# Side-chain changes in a minibinder against an ester cyclase

The target was an ester cyclase from Chloroflexota.

Target sequence: MSTEQNKSIVQRWVEGGWNQGNLALVDELFAADYMIHDPQAPGFPGGQAAFKQFVTNLRTPFPDIHVTIEDMAAEGDKVAWRWRITGTHTGDLMGIPPTGKPINMTGIVVSHFVDGTWAEDYVNWDTLGMLQQIGAIPVPGQAGA

Starting binder sequence: HRRRRRRRRRRRERRRDKKLKRRAAKLFRKILSNIDPDDLDNPRTQRLIELAIAIVWAFMTGFDVEEKEEVLEKAIEQFKEVLAED

Predicted starting complex, target first:
């Protein structure tokens, strides 16, 4: 599978999956043993069902979540892409009632493909920043905000 | 019998998951209430933030029930240690 085809798969997943909530794309585009490697989440069990649950869990507090691909580069079976996530905190987040506050955060993913099937992701993103933007964790020098 | 055992196991796991979610949300809010905005460079406060993030991740990223329970039990123990250091 070409680098252009792998980049197209990333674009298709971002638009149909993250932005439109079409979880059937997980079955089509991702490996059955798909894995996320995130230093903040070393216990991710892997597989399509766990990934669908993760997508659902993030879309619940931010039902208007929107992912933009800011940069993308591919070589061999890998696609590195930088993303931006926006959304509004209008659903429950771990018992934090909706705050109405926006999020706008960035991250980087290196995606590994095997014959055009999305097999693994190595991801870094700013969870602390997300919690600060909704006011769950304070920002230095801001009283109770 | 095989199908019945799988149904009972799934039902037990859903009940454990719901109980764990309630406990995790309570601990998460308690940890957040202990974070002092004027003390964010303190290692104690940084540990509280790390605990809050670990809980959010375990329960948002689809960890299985056993891994969620392990994260929660460790977070409770570490939170108690942070409070005892005061």
């Amino acid at each position: 599978m070409s680098t252009e085809q792998n980049k197209s798969i990333v674009q298709r997943w971002v638009e149909g999956g993250w932005n439109q909530g079409n979880l059937a794309l997980v079955d089509e585009l991702f490996a059955a043993d798909y894995m996320i490697h995130d230093p903040q989440a070393p216990g991710f069990p892997g597989g399509q069902a766990a990934f669908k649950q993760f997508v659902t869990n993030l879309r619940t507090p931010f039902p208007d979540i929107h992912v933009t691909i800011e940069d993308m580069a591919a070589e061999g079976d890998k696609v590195a892409w930088r993303w931006r996530i926006t959304g509004t905190h209008t659903g429950d987040l771990m018992g934090i009632p909706p705050t109405g506050k926006p999020i706008n955060m960035t991250g980087i993913v290196v995606s590994h493909f095997v014959d055009g099937t999305w097999a693994e992701d190595y991801v870094n993103w700013d969870t602390l920043g997300m919690l600060q933007q909704i006011g769950a964790i304070p920002v230095p020098g801001q009283a109770g905000a | 019998h095989r199908r019945r055992r799988r149904r009972r196991r799934r039902r037990r796991e859903r009940r454990r998951d719901k109980k764990l979610k309630r406990r995790a949300a309570k601990l998460f809010r308690k940890i957040l209430s202990n974070i002092d905005p004027d003390d964010l460079d303190n290692p104690r406060t940084q540990r509280l933030i790390e605990l809050a993030i670990a809980i959010v991740w375990a329960f948002m990223t689809g960890f299985d029930v056993e891994e969620k329970e392990e994260v929660l039990e460790k977070a409770i123990e570490q939170f108690k240690e942070v409070l005892a250091e005061d």

All structures and outcomes here were predicted by computer, and none was tested experimentally.

## Leucine 40 to phenylalanine, glutamate 67 to aspartate

Leu40, in a binder loop, lay against the target's Pro138 and Pro140, while Glu67 in helix 3 touched the target's Gly43. The mutant was level with the starting design by the score, so that design remained the parent. Phe40 met the same prolines, and the shorter Asp67 had no lasting contact. A new backbone hydrogen bond between binder Pro37 and target Gly141 brought no evident net benefit.

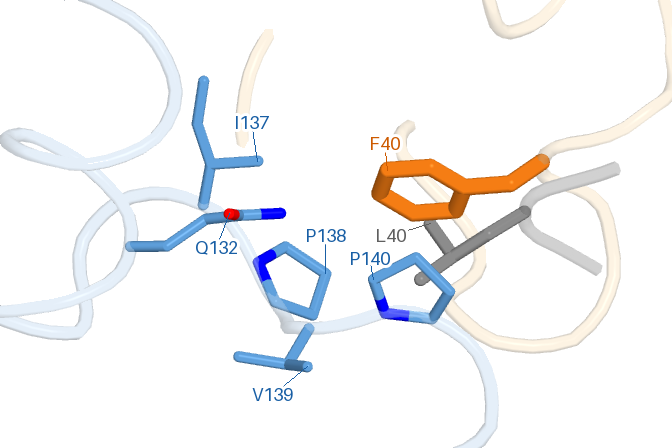
Leucine 40 (old side chain, gray) to phenylalanine (new, orange), with target residues including Pro138 and Pro140 in blue. Throughout, dashed lines are the polar contacts of just the one model drawn; the description keeps to bonds found in a majority of the models.

## Leucine 32 to methionine, glutamate 67 to methionine

Leu32 in helix 1 rested on the target's Ala136 and Ile137, and Glu67 on its Gly43. Predicted binding was worse, and the parent stayed. Met32 kept both partners, but Met67 found none. Packing shifted elsewhere, with binder Leu40 and Ile49 leaving target Pro138 and Ile137, which may have outweighed the contacts gained.

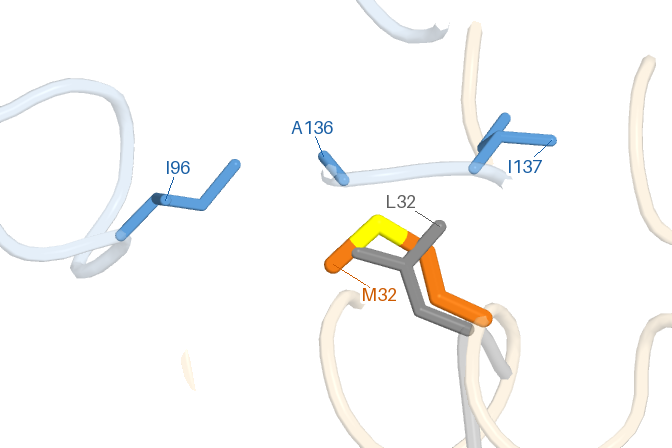
Leucine 32 to methionine, beside target Ile96, Ala136 and Ile137.

## Leucine 40 to asparagine, isoleucine 49 to tyrosine

Leu40 had covered the target's Pro138 and Pro140, and Ile49 in helix 2 its Ile137. This pair was inferior by the score and was dropped. Tyr49 added target Leu128, whereas Asn40 only grazed Pro140. A polar amide is probably a poor cover for proline rings, although neither change was tried alone.

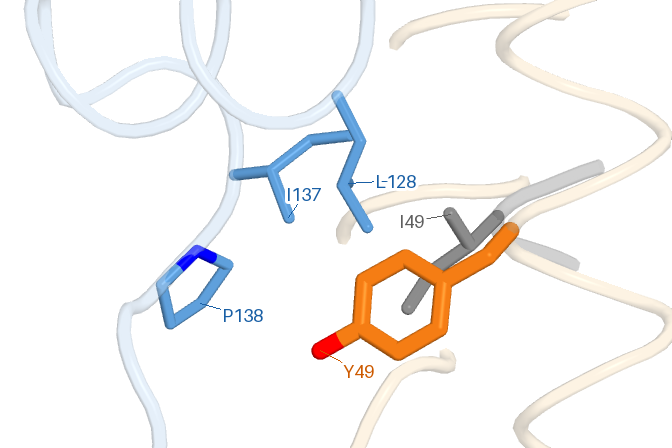
Isoleucine 49 to tyrosine, with target Leu128, Ile137 and Pro138.

## Phenylalanine 63 to tyrosine

Phe63, in the loop after helix 2, lay across the target's Ala41, Gly43 and Phe44. The mutant was predicted to bind better and became the parent. Tyr63 preserved that packing and added a hydrogen bond to the backbone of Gly43. Glycine leaves its backbone accessible, so the likely gain was a polar link that cost none of the aromatic contact.

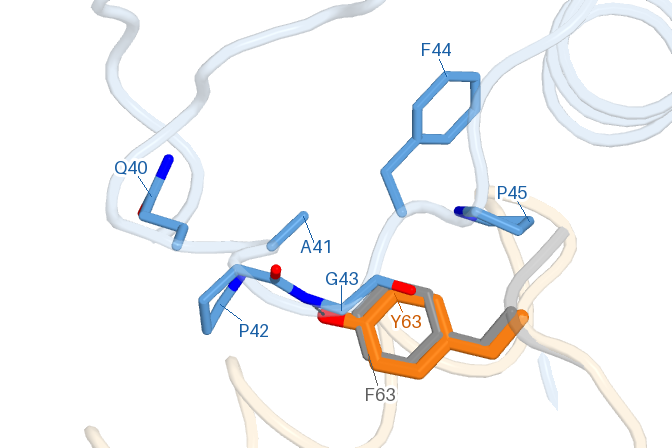
Phenylalanine 63 to tyrosine, with target Ala41, Gly43 and Phe44.

## Phenylalanine 28 to tyrosine, tyrosine 63 to phenylalanine

Phe28 in helix 1 touched the target's Met94 and Ile96, and Tyr63 held its new hydrogen bond. The result was far inferior by the score and was discarded. Tyr28 lost Met94, while Phe63 lost the bond and traded target Ala41 for Pro45. The reversal presumably gave back the earlier gain, and the size of the drop suggested that a hydroxyl at position 28 also suited its nonpolar neighbors poorly.

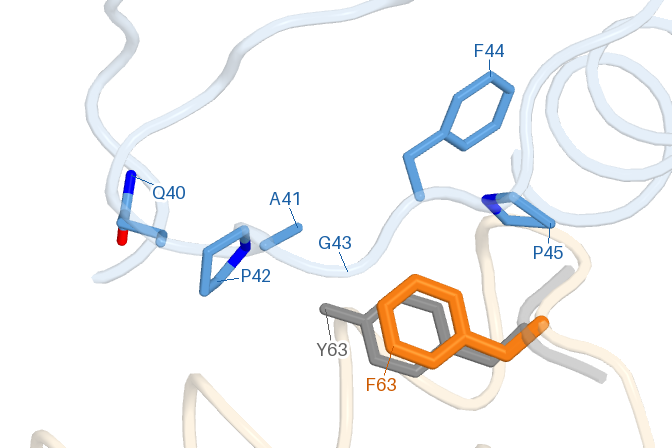
Tyrosine 63 to phenylalanine, near target Gly43, Phe44 and Pro45.

## Leucine 32 to phenylalanine

Leu32 sat against the target's Ala136 and Ile137. With phenylalanine there, the binder was predicted to bind worse, so leucine stayed. The ring kept both partners and even reached target Pro138. The contacts did not explain the loss, though a bulky, flat ring may fit this spot less comfortably.

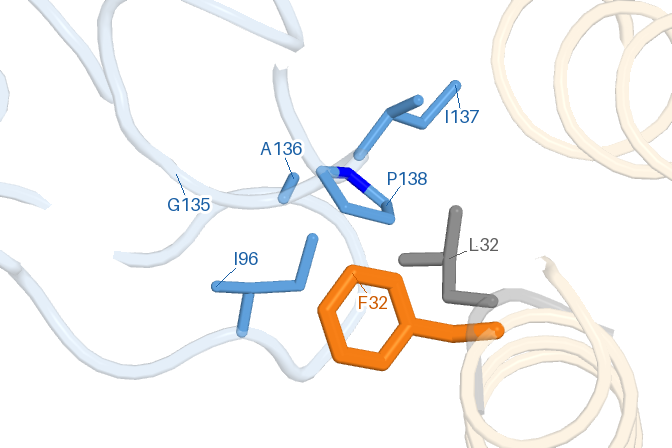
Leucine 32 to phenylalanine, with target Ala136, Ile137 and Pro138.

## Arginine 29 to tryptophan, proline 37 to phenylalanine

Arg29 in helix 1 formed a hydrogen bond to the backbone of target Gly95, and the loop residue Pro37 touched target Pro138 and Ala143. The mutant was far inferior by the score and was rejected. It could not be placed reliably on the target, so neither large aromatic residue could be singled out as the cause.

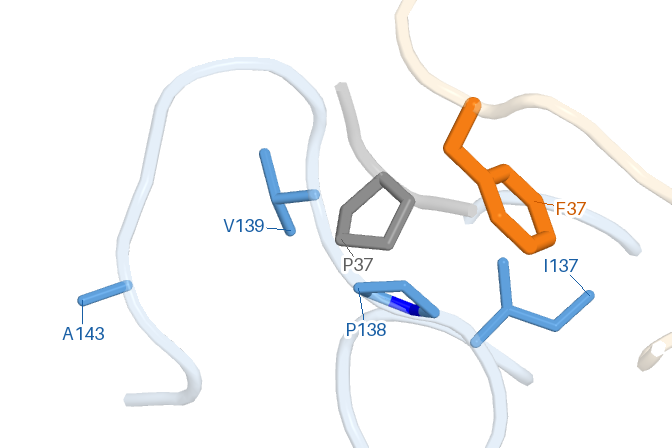
Proline 37 to phenylalanine, with target Pro138, Val139 and Ala143.

## Proline 37 to leucine, methionine 60 to asparagine

Pro37 lay on the target's Pro138 and Ala143. Met60 in helix 2 touched target Asn57, Leu58 and Leu93, with a hydrogen bond from its backbone to Asn57. Predicted binding became far worse, leaving the parent in place. The modelled complex was too uncertain to give contacts. Losing methionine's long nonpolar side chain was one possible cause, and the loop change another.

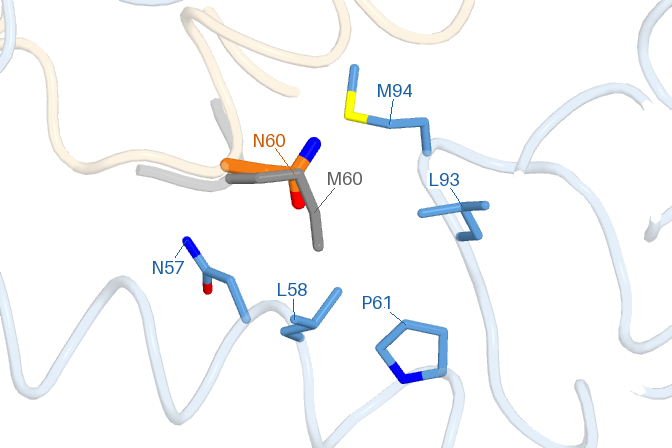
Methionine 60 to asparagine, with target Asn57, Leu58 and Leu93.

## Isoleucine 55 to valine, phenylalanine 59 to glycine

In helix 2, Ile55 skimmed the target's Met94, while Phe59 rested on it and used its backbone to hydrogen-bond to target Asn57. The mutant was inferior by the score and was not kept. Val55 still skimmed Met94, but Gly59 hardly reached either partner. Glycine removed the ring and may also have loosened the helix.

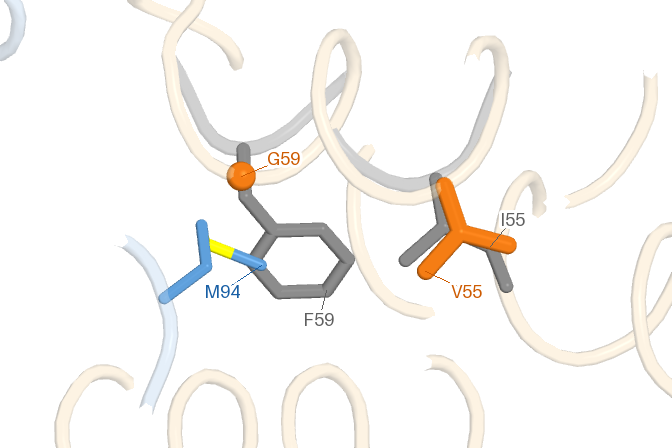
Phenylalanine 59 to glycine and isoleucine 55 to valine, beside target Met94.

## Alanine 24 to serine, tryptophan 57 to tyrosine

Ala24 in helix 1 brushed the target's Met94. Trp57 in helix 2 spanned target Gln40, Ala41, Phe54, Trp125 and Thr127, with a hydrogen bond to the last. Predicted binding was about the same, and the parent was retained. Ser24 remained peripheral. Tyr57 packed less widely but formed hydrogen bonds to Gln40 and the backbone of Trp125, which perhaps compensated.

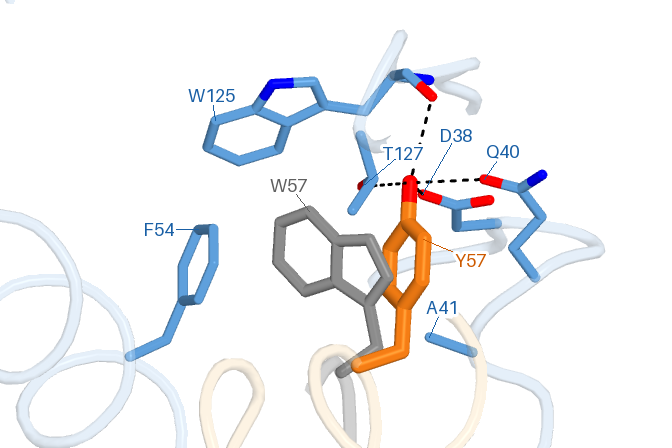
Tryptophan 57 to tyrosine, among target Gln40, Trp125 and Thr127.

## Alanine 24 to glycine, proline 37 to glycine

Ala24 had only a light touch on the target's Met94, and Pro37 leaned on its Pro138 and Ala143. Superior by the score, this mutant became the parent. Gly24 still brushed Met94, Gly37 lightly followed target Pro138 through Gly141, and binder Val56 gained contact with Met94. A more flexible loop may have let the helices settle differently, but the two glycines were not tested separately.

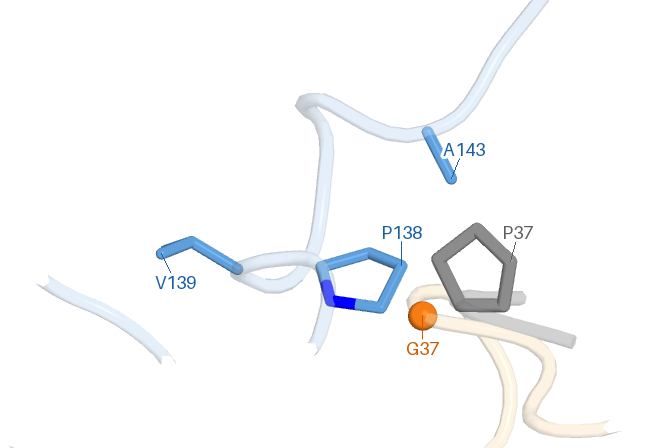
Proline 37 to glycine, with target Pro138, Val139 and Ala143.

## Leucine 32 to methionine, isoleucine 53 to leucine

Leu32 contacted the target's Ala136 and Ile137, and Ile53 in helix 2 its Gln40, Thr127 and Leu128. The mutant was predicted to bind far worse and was set aside. Met32 lost Ala136, and Leu53 exchanged Gln40 and Thr127 for Ile137. Binder Phe28 and Val56 also left target Met94. Both changes preserved nonpolar character, so side-chain shape probably mattered.

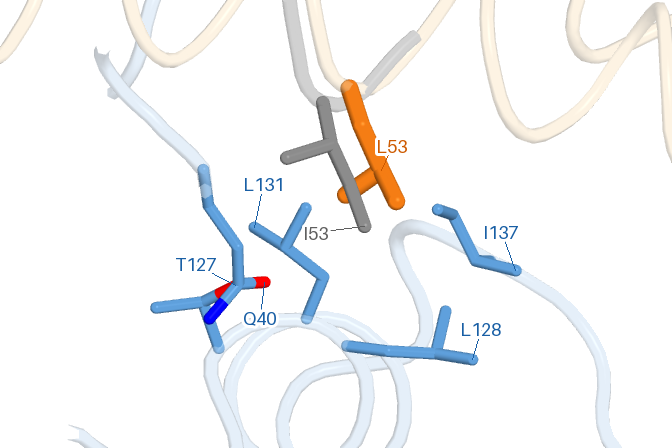
Isoleucine 53 to leucine, with target Thr127, Leu128 and Ile137.

## Leucine 32 to lysine, leucine 40 to glutamate

These leucines faced one target loop, Leu32 at Ala136 and Ile137 and Leu40 at Pro140. By the score the mutant was far inferior, and both leucines stayed. Lys32 retained only Ala136, while Glu40 still touched Pro140. Charged groups pay to shed water, and this nonpolar stretch probably offered nothing in return.

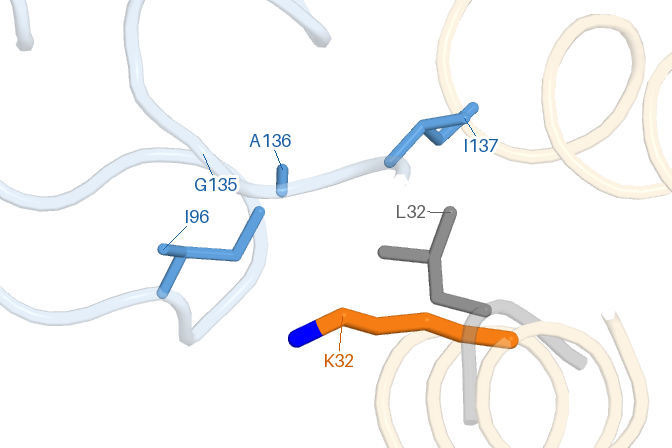
Leucine 32 to lysine, near target Ile96, Ala136 and Ile137.

## Alanine 58 to leucine

Ala58 in helix 2 had no consistent contact with the target. Leucine made predicted binding far worse and was not adopted. It found no target partner either, yet binder Val56, Met60 and Thr61 lost target Met94, Leu93 and Phe54, respectively. The added bulk may have disturbed the binder's own packing and shifted the helix.

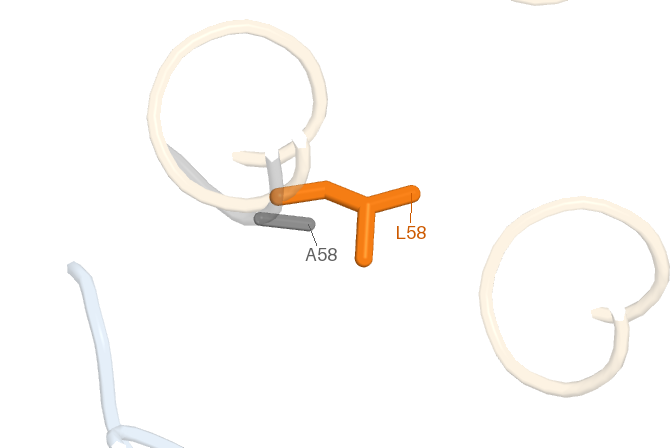
Alanine 58 to leucine, with no target residue near enough to be drawn.

## Alanine 25 to lysine, tryptophan 57 to valine

Ala25 in helix 1 touched the target's Met94. Trp57 lay against target Phe54, Trp125 and Thr127, still hydrogen-bonded to Thr127. The mutant was predicted to bind better and took over as the parent. Lys25 formed a salt bridge with target Asp92 and lay along Met94 and Gly95. Val57 touched target Gln40, Ala41 and Thr127, without the hydrogen bond. Lysine's charged tip and nonpolar stem seemed well matched to this site, but either change could have supplied the gain.

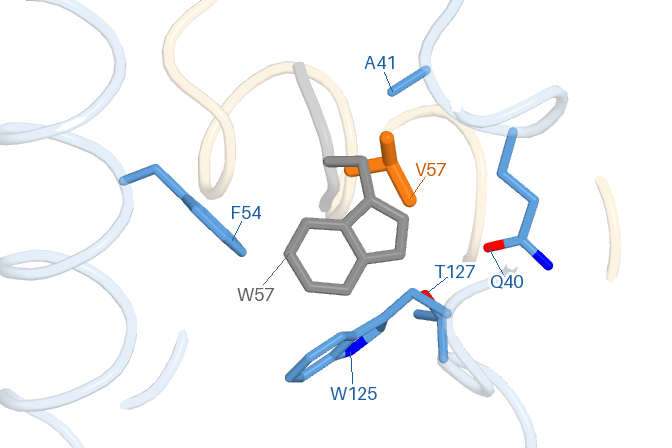
Tryptophan 57 to valine, with target Gln40, Ala41 and Thr127.

## Phenylalanine 59 to asparagine, threonine 61 to aspartate

Phe59 covered the target's Met94, and Thr61, late in helix 2, met its Phe54. This mutant proved far inferior by the score and was dropped. Both new residues kept those partners, but Asp61 came close to the target's Asp38. Repulsion between the negative charges was a likely cost, possibly alongside the loss of a ring against Met94.

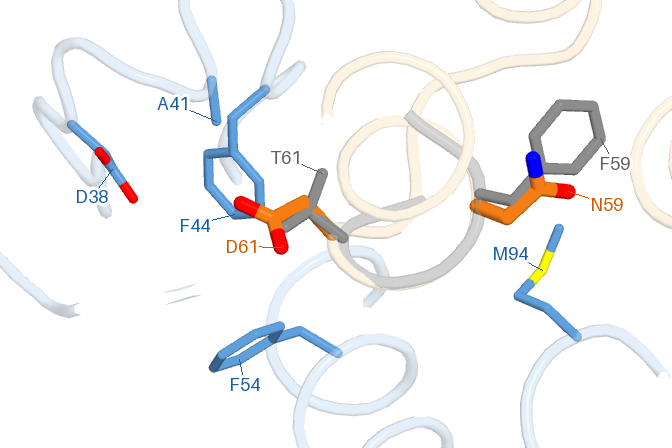
Threonine 61 to aspartate and phenylalanine 59 to asparagine, with target Asp38, Phe54 and Met94.

## Phenylalanine 28 to leucine, methionine 60 to leucine

Phe28 touched the target's Met94, Ile96 and Leu131, and Met60 its Asn57, Leu58 and Met94. Predicted binding was essentially unchanged, so the parent stood. Leu28 gave up Leu131. Leu60 exchanged Met94 for target Trp125 and preserved the backbone hydrogen bond to Asn57. Leucine apparently supplied enough nonpolar surface at both sites.

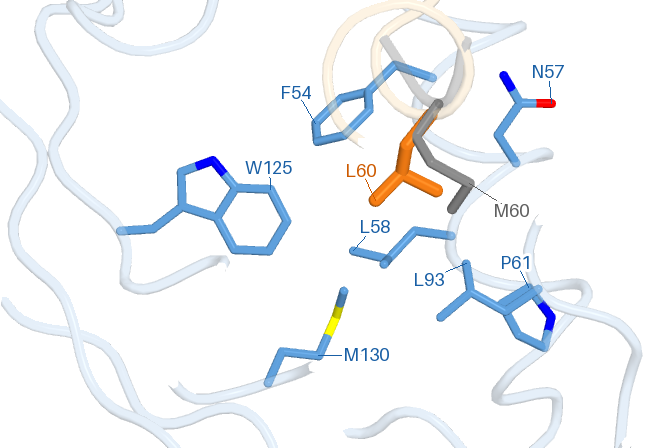
Methionine 60 to leucine, with target Asn57, Leu58 and Trp125.

## The final design and what the target favors

The best design combined phenylalanine 63 to tyrosine, alanine 24 to glycine, proline 37 to glycine, alanine 25 to lysine and tryptophan 57 to valine. It was predicted to bind far better than the start, with a confidently modelled interface.

Final binder sequence: HRRRRRRRRRRRERRRDKKLKRRGKKLFRKILSNIDGDDLDNPRTQRLIELAIAIVVAFMTGYDVEEKEEVLEKAIEQFKEVLAED

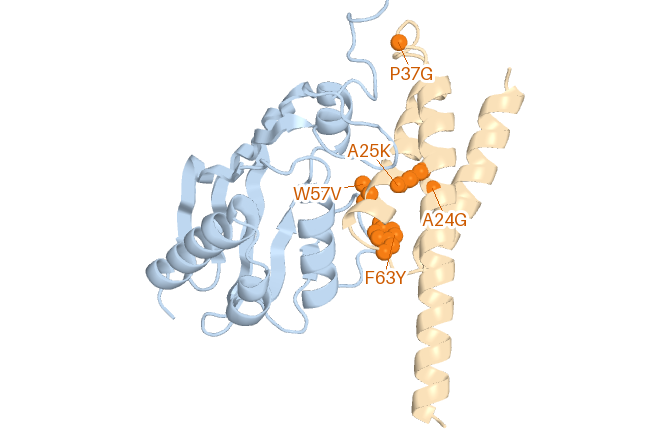
The final complex, with the target pale blue, the binder pale orange and side chains that differ from the start as orange spheres.

The predictions favored a largely nonpolar binder face. Phe28, Val56, Phe59 and Met60 gathered around the target's Met94, while Leu32, Ile35, Leu40 and Ile49 covered its loop from Ala136 to Pro140. Binder Ile53 and Val57 met target Thr127. Leucine was preferred at position 32, whereas paired changes suggested room for leucine at 28 and 60 and for side chains of varied size at 57.

Favored polar groups had specific partners: Tyr63 bonded to the backbone of target Gly43, and Lys25 paired with target Asp92. Only the tyrosine's benefit was shown in isolation.

The predictions argued against extra bulk at binder positions 32 and 58. With less certainty, because the changes came in pairs, they also disfavored charges against the target's nonpolar loop, a hydroxyl on the ring at 28, removal of the ring at 59, and an acidic residue at 61 near the target's Asp38.